The target was YusE, a thioredoxin-like protein from Sporolactobacillaceae, and the binder was a nanobody, a single antibody domain with three variable loops, CDR1 to CDR3.

Target sequence: MKDLSVEAYETMSEDGVVGLFFKTPFCGTCQLAEQLLNLTFQALDGKGTPTYMCRAGEWEEYLSEWRIESVPCLIFVKDGQVLEKLYAFESVTKLYQLYQHYQ

Starting nanobody: QVQLQESGGGLVQSGGSLRLSCAASRNDIIFKVMGWYRQAPGNQRELVASISNDGNIFYVDSVKGRFTISRDIAENTVYLQMNSLNPEDTAVYYCKGILRISGRKYIYWGKGTQVTVSS

This is the structural model for those sequences.
């Protein structure tokens, strides 16, 4: 999962849906969520919505605008609009279904 | 120009509580976001909690349920109530404010206040 800066996001020319995964350093639940996401990406075999890692401390204004209240958090965004917001990373199966929905 | 001043740090026993305050030198401006960061020796400064002018509150996982951020917009002051402190909370705590004027972003940091939690 590639790290994404706010500046890179704001200059991104992506027309489709993107996944943004918010985390902080020293967050055990974030590490578990990331492990589940990485397994999900392997299962998707490169066909999933592009997903980026976001360091929450660098995204404070977007945390406010998108009403993100905690980490870990995965959102799906298109044209600056949040389509889905997830705090519970329950299983690879549920994550896989979520990524198929936003293909 | 605006300055941020933290207060309320100190030494406390594990399980104890502290309340940090951060006052802006002016009360005629409204920060879009204010927040608390902390830095332990040898570590990067990390976000702890933030609060926006429209009331959105964010906490990192390690403090959720123990720390409460709040603000007084009229007095341009942000607070951090820290309960159930443990030695891992030991750090210098910094106040941060983000100001937007005519689309331009301005970032202000306080000078920090030491919090030390003894075992």
């Amino acid at each position: 999962m590639k790290d994404l800066s706010v500046e890179a996001y704001e200059t991104m020319s992506e027309d489709g849906v993107v996944g943004l995964f918010f985390k902080t350093p020293f967050c055990g639940t974030c590490q578990l969520a990331e492990q589940l996401l990485n397994l999900t990406f392997q299962a998707l075999d490169g066909k999933g919505t592009p997903t980026y890692m976001c360091r929450a401390g660098e995204w404070e204004e977007y945390l406010s605008e998108w009403r993100i209240e905690s980490v870990p958090c995965l959102i799906f965004v298109k044209d600056g609009q949040v389509l889905e917001k997830l705090y519970a990373f329950e299983s690879v199966t549920k994550l896989y279904q979520l990524y198929q929905h936003y293909q | 120009q605006v300055q941020l001043q933290e207060s309320g740090g100190g030494l406390v026993q594990s399980g104890g509580s502290l309340r940090l305050s951060c006052a802006a030198s002016r009360n005629d401006i409204i920060f879009k976001v204010m927040g608390w960061y902390r830095q332990a020796p040898g570590n990067q400064r990390e976000l702890v909690a933030s609060i926006s002018n429209d009331g959105n509150i964010f906490y990192v996982d390690s403090v959720k349920g123990r720390f409460t951020i709040s603000r007084d917009i009229a007095e341009n002051t942000v607070y951090l109530q820290m309960n159930s402190l443990n030695p891992e909370d030991t750090a210098v705590y910094y106040c941060k404010g983000i100001l937007r004027i005519s689309g331009r972003k301005y970032i202000y940091w306080g000078k920090g206040t030491q919090v030390t939690v003894s075992s």

The site on YusE combined an acidic helical surface, carrying Glu60, Glu61 and Ser64, with the loop running from Arg67 to Val71. Numbering is sequential along each chain and follows no antibody scheme. All structures and binding changes here were computed, not measured. Each mutant was made from the best nanobody so far, the baseline, and compared with it.

The first mutant was p.Asn56Glu/p.Lys96Val. In CDR2, Asn56 had hydrogen-bonded to the backbone of target Leu63 and Ile68 and rested against target Ser64 and Arg67. In CDR3, Lys96 had formed a salt bridge with target Glu60. The predicted consequence for complex formation was a large loss, and no reliable pose emerged. Glutamate cannot donate hydrogen bonds as an amide does, and valine cannot pair with an acid, so either mutation could have been responsible.

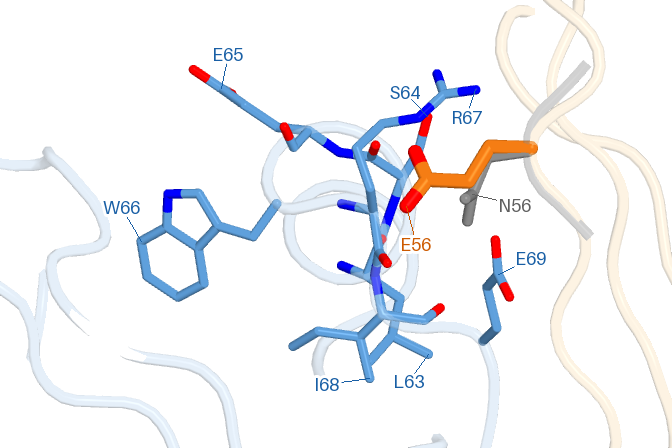
The p.Asn56Glu mutation, laid onto the earlier pose beside target Leu63 to Glu69, with the old side chain gray, the new one orange and target residues blue. Here and below, any dashes link polar atoms that lie close in one sampled model; the text goes by what most predictions agree on, which may be fewer bonds.

In p.Lys32Phe/p.Tyr59Leu, the CDR1 lysine had lain against target Glu61 in a salt bridge, and the CDR2 tyrosine had made a backbone-to-backbone hydrogen bond with target Glu69. Introducing the pair sharply lowered predicted affinity. The complex could not be placed with confidence. Phenylalanine removed a favorable charge, while leucine may have changed the support for the backbone at position 59.

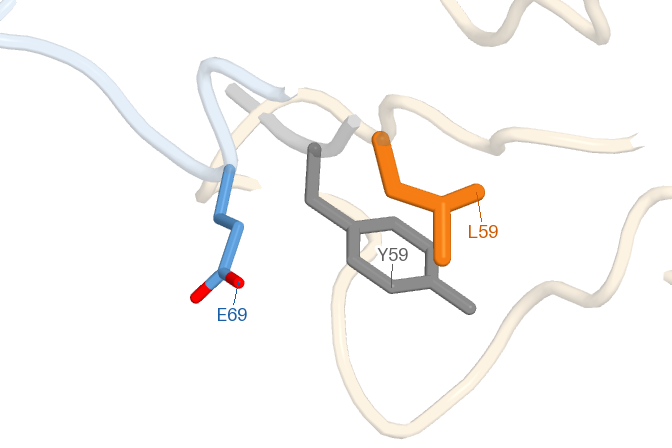
The p.Tyr59Leu mutation with target Glu69.

Next came p.Asp54Ser/p.Phe58Leu/p.Ile101Glu/p.Lys105Arg. Asp54 had paired with target Arg67, and Phe58 had covered target Leu63 and Ile68 to Val71. Ile101 had no stable partner, and Lys105 had paired with target Glu61. Predicted affinity went down. Ser54 and Glu101 made no lasting contact, and Leu58 reached only target Leu63, Glu69 and Ser70. Arg105 kept the bridge and added another to target Glu7, but the nanobody's Asn56 lost both its backbone bonds. A looser CDR2 may have outweighed the gains elsewhere.

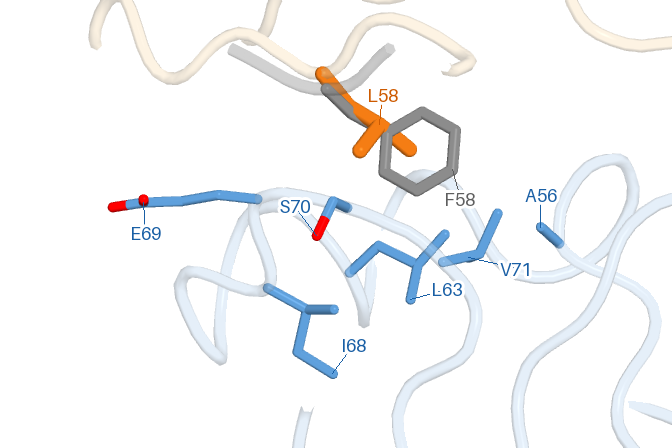
The p.Phe58Leu mutation among target Ala56, Leu63 and Ile68 to Val71.

The mutant p.Asp54Gln/p.Phe58Thr replaced the same partner of target Arg67 and the same ring over target Leu63 and the loop. The computed consequence was much weaker binding, with no trustworthy pose. Threonine was plausibly too small and polar to cover the target's leucine, isoleucine and valine, although its effect could not be separated from that of the glutamine.

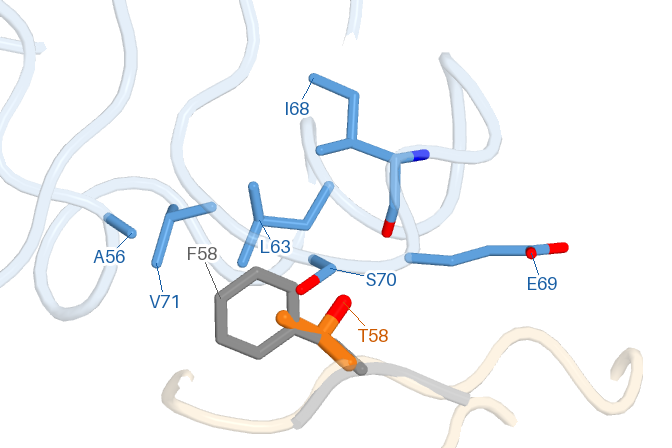
The p.Phe58Thr mutation, laid onto the earlier pose among target Ala56, Leu63 and Ile68 to Val71.

With p.Tyr59Thr/p.Lys105Ser, the contacts in question were the backbone bond to target Glu69 and a salt bridge to target Glu61. The prediction for complex formation was a loss. Thr59 kept the backbone bond, and Ser105 offered the glutamate only a hydrogen bond. The nanobody's Asn56 also let go of target Ser64 and Ile68. The missing charge and this slippage in CDR2 were both possible causes.

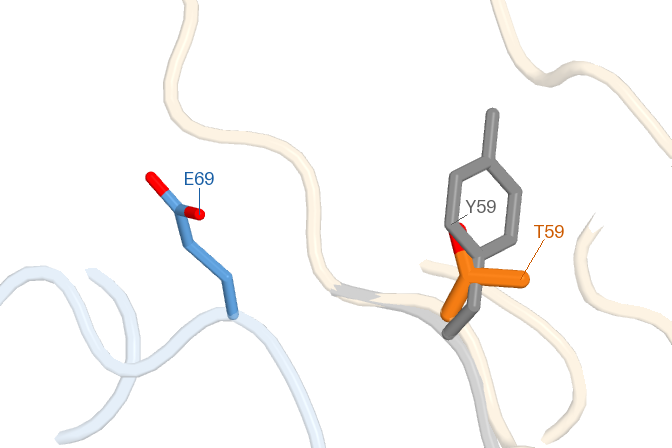
The p.Tyr59Thr mutation with target Glu69.

In p.Asp54Val/p.Ile57Val, the aspartate had bridged to target Arg67, whereas the isoleucine had merely grazed target Ile68 and Glu69. These mutations lowered predicted affinity. Val57 grazed the same residues, and Val54 found no steady partner. The nanobody's Asn56 moved a backbone bond from target Leu63 to Ser64 and lost its packing. Valine may have been a poor fit beside this polar patch.

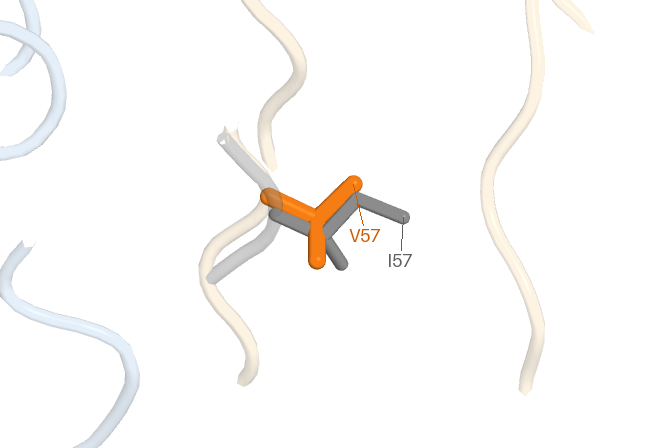
The p.Ile57Val mutation, with no target residue near enough to be drawn.

The mutant p.Asn53Asp/p.Asp54Glu changed an asparagine with no stable contact and lengthened the partner of target Arg67. Predicted affinity went up, and this became the baseline. Neither new residue held the target steadily, and the nanobody's Lys32 lost its salt bridge as well. Its Val33 gained packing on target Glu60, and its Asn56 again switched from target Leu63 to Ser64. These contacts did not explain the gain, but they showed that the bridge to target Arg67 was dispensable.

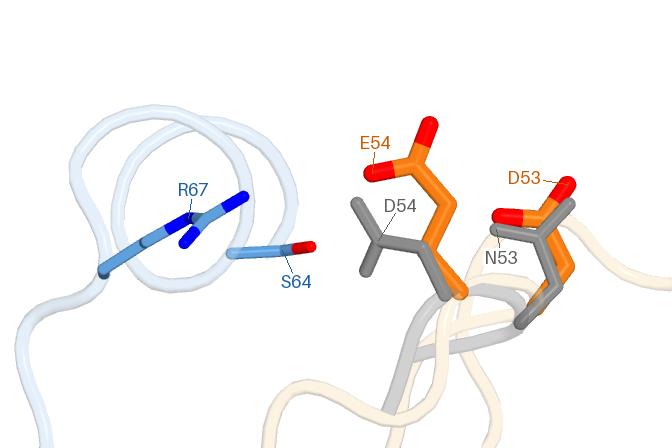
The p.Asn53Asp/p.Asp54Glu mutations near target Ser64 and Arg67.

On that baseline came p.Phe58Leu/p.Arg104Glu. The phenylalanine had covered target Leu63 and Ile68 to Val71, and the arginine had no regular partner. The modelled consequence was stronger binding, and both mutations were carried forward. Leu58 kept all those contacts except target Ser70, while Glu104 made none that lasted. The nanobody's Tyr59 and Asp61 each gained a backbone-to-backbone bond with target Val71, suggesting that the smaller side chain let the two main chains approach. Yet p.Phe58Leu had also been part of an earlier predicted loss, so its effect apparently depended on, or was masked by, its companions.

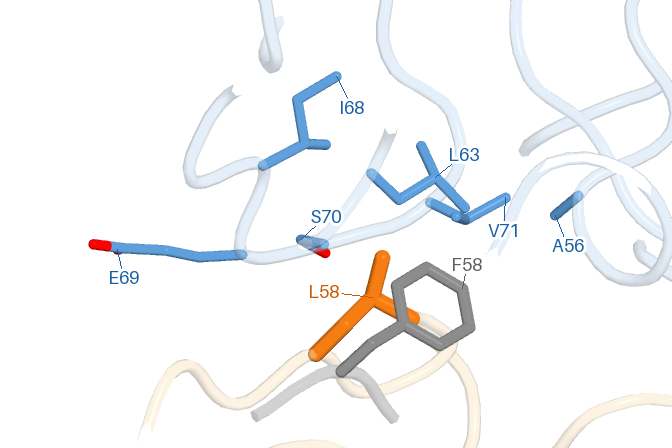
The p.Phe58Leu mutation with target Ala56, Leu63 and Ile68 to Val71.

The mutant p.Ser52Asn/p.Asn56His/p.Tyr59Asn/p.Lys105Asn altered four polar contacts. Ser52 had bonded to target Ser64 and Asn56 to that residue's backbone, Tyr59 had paired with the backbone of target Glu69 and Val71, and Lys105 had bridged to target Glu61. A large loss in complex formation was predicted, and the pose became uncertain. Hydrogen bonds depend on geometry, so swapping one polar group for another may have broken several at once.

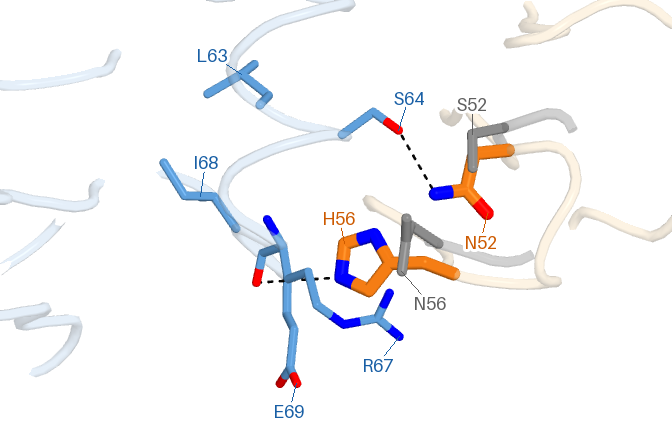
The p.Ser52Asn/p.Asn56His mutations beside target Leu63, Ser64 and Arg67 to Glu69.

In p.Tyr59Arg/p.Ile98Glu, the tyrosine had made those two backbone bonds, and the CDR3 isoleucine had rested on target Glu60 and Glu61. Introducing these charges greatly lowered predicted affinity and left no dependable pose. An acid facing two target acids was a likely source of repulsion, though the lost tyrosine may also have mattered.

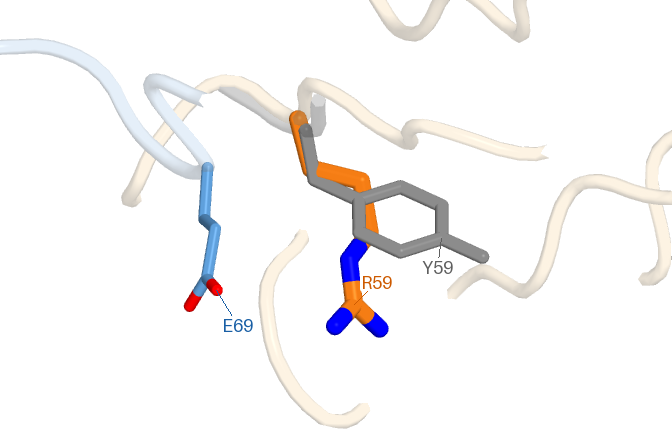
The p.Tyr59Arg mutation with target Glu69.

Then p.Asn56Thr/p.Ile98Tyr replaced the amide bonded to the backbone of target Ser64 and the isoleucine lying on target Glu60 and Glu61. Predicted affinity fell steeply, again without a credible pose. Threonine may have been too short to reach the backbone, or tyrosine too bulky to sit against the helix.

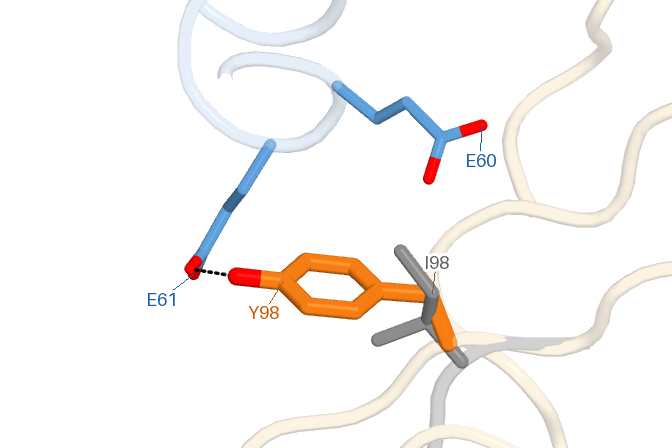
The p.Ile98Tyr mutation with target Glu60 and Glu61.

The mutant p.Glu54Arg/p.Ile101Leu changed two residues that had no stable hold on the target. Predicted binding was essentially preserved, and the baseline stayed. Arg54 only brushed target Glu65, and Leu101 remained unengaged. Even a charge reversal seemed to matter little when neither side chain was firmly in the interface.

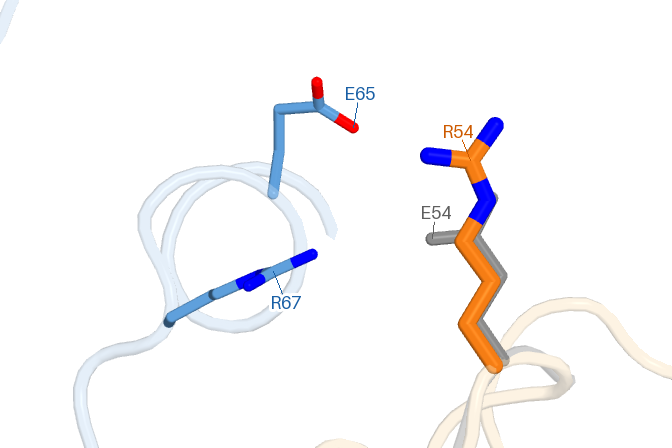
The p.Glu54Arg mutation near target Glu65 and Arg67.

In p.Ile30Thr/p.Glu54Asn/p.Ile57Thr/p.Ile98Leu, Ile30 and Glu54 had lacked steady partners, Ile57 had skimmed target Ile68 and Glu69, and Ile98 had rested on target Glu60 and Glu61. The prediction for complex formation was a gain, and this became the baseline. Asn54 bonded to the side chain and backbone of target Ser64 and, through its own backbone, to target Arg67. The nanobody's Asn56 regained its bond to target Ile68, and its Tyr59 added one to target Ser70. The threonines changed little, Leu98 touched only target Glu61, and two framework hydrogen bonds were lost. The richer CDR2 network was the likeliest reason, though no mutant isolated p.Glu54Asn.

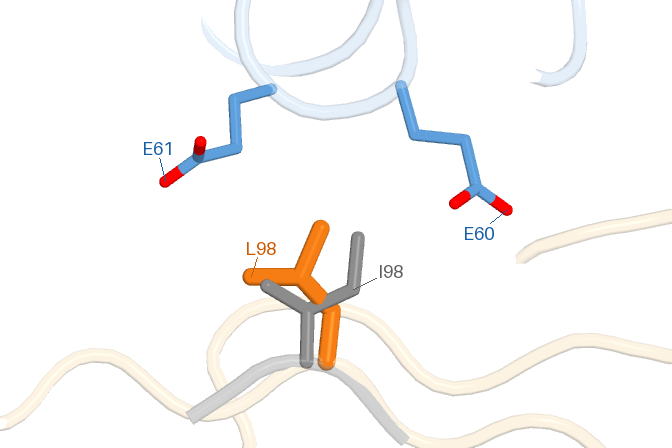
The p.Ile98Leu mutation with target Glu60 and Glu61.

The mutant p.Asn54Asp/p.Asn56Lys replaced both amides in that network. Asn54 had bonded to target Ser64 and Arg67, and Asn56 had packed against both while bonding to the backbone of target Ile68. These mutations lowered predicted affinity. Asp54 formed a salt bridge with target Arg67, but Lys56 brought a like charge close to that arginine, and the asparagines' hydrogen bonds disappeared. One ion pair apparently could not make up for both effects.

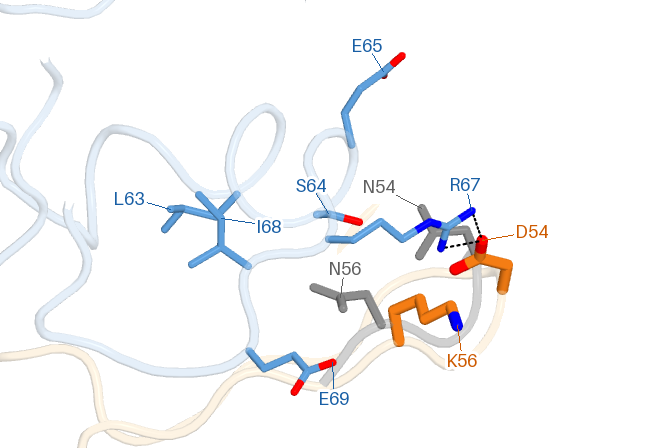
The p.Asn54Asp/p.Asn56Lys mutations beside target Leu63 to Glu65 and Arg67 to Glu69.

In p.Lys32Asn/p.Arg100Tyr, the lysine had by then only a glancing contact with target Glu61, while the arginine had lain against it in a salt bridge. Predicted affinity dropped sharply. Asn32 made no steady contact, and Tyr100 packed and hydrogen-bonded to the glutamate without a compensating charge. The nanobody's Val33 and Leu98 also lost their hold on the helix. Removing two positive charges from beside this acidic patch probably accounted for the drop.

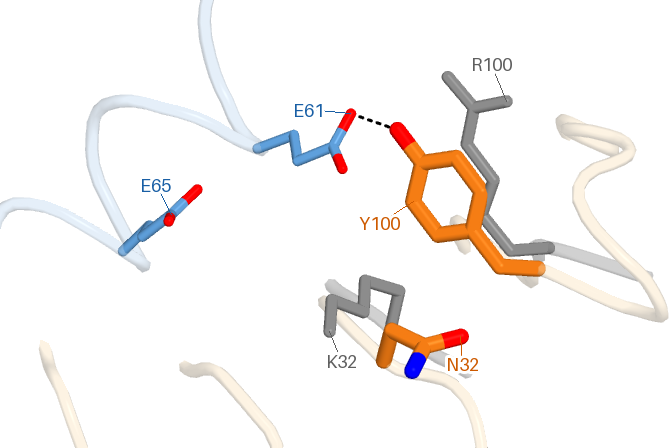
The p.Lys32Asn/p.Arg100Tyr mutations near target Glu61 and Glu65.

The mutant p.Asn56Lys/p.Leu58Lys replaced the asparagine touching target Ser64, Arg67 and Ile68, and the leucine covering target Leu63, Ile68, Glu69 and Val71. The computed consequence was much weaker binding. The nanobody took a different pose, with Lys56 bridging to target Glu7 and Lys58 just reaching target Thr11. The original site probably could not accept charges beside its arginine and over its hydrophobic patch.

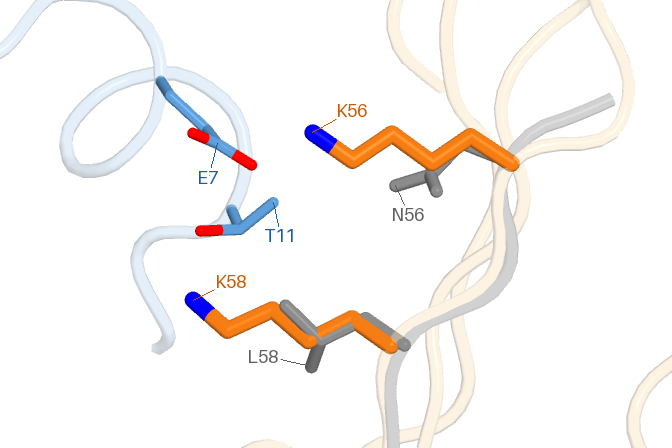
The p.Asn56Lys/p.Leu58Lys mutations near target Glu7 and Thr11, with the old binder laid onto the new pose.

The best design overall was therefore p.Ile30Thr/p.Asn53Asp/p.Asp54Asn/p.Ile57Thr/p.Phe58Leu/p.Ile98Leu/p.Arg104Glu relative to the start. Its predicted binding was far better than the starting nanobody's, and its interface was modelled with confidence.

Final nanobody: QVQLQESGGGLVQSGGSLRLSCAASRNDITFKVMGWYRQAPGNQRELVASISDNGNTLYVDSVKGRFTISRDIAENTVYLQMNSLNPEDTAVYYCKGLLRISGEKYIYWGKGTQVTVSS

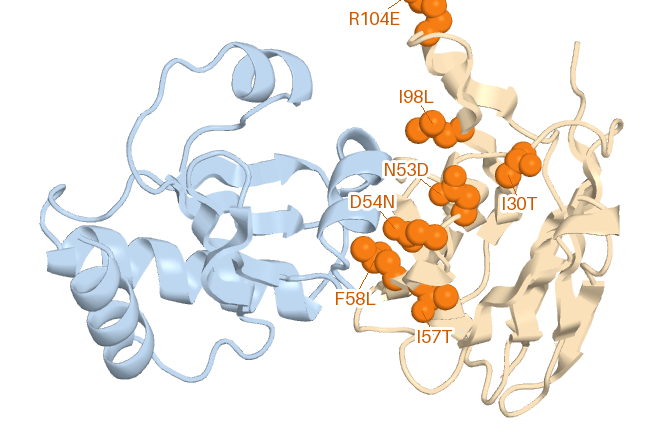
The whole final complex, with the target pale blue, the binder pale orange and side chains that differ from the start as orange spheres.

Because the mutations always came in groups, preferences at single positions remained inferences. Along target Ser64 to Val71, the predictions favored small, neutral hydrogen-bonding side chains in CDR2: Ser52, Asn54 and Asn56. They favored a hydrophobic residue at nanobody position 58, leucine in the best design, over target Leu63, Ile68 and Val71, with the nanobody's Tyr59 and Asp61 pairing backbones with the target loop. Against target Glu60 and Glu61, they favored the positive charges of nanobody Lys96 and Arg100, with aliphatic packing from Val33 and Leu98. Framework contacts, including those of Tyr37 with target Gly57 and Glu60, completed the interface.

The predictions argued against replacing the nanobody's Asn56 or Tyr59, since every mutant that did so fared worse. They also disfavored a polar or charged residue at its position 58, an acid or a bulky ring at its position 98, and the removal of positive charge facing the target's two glutamates.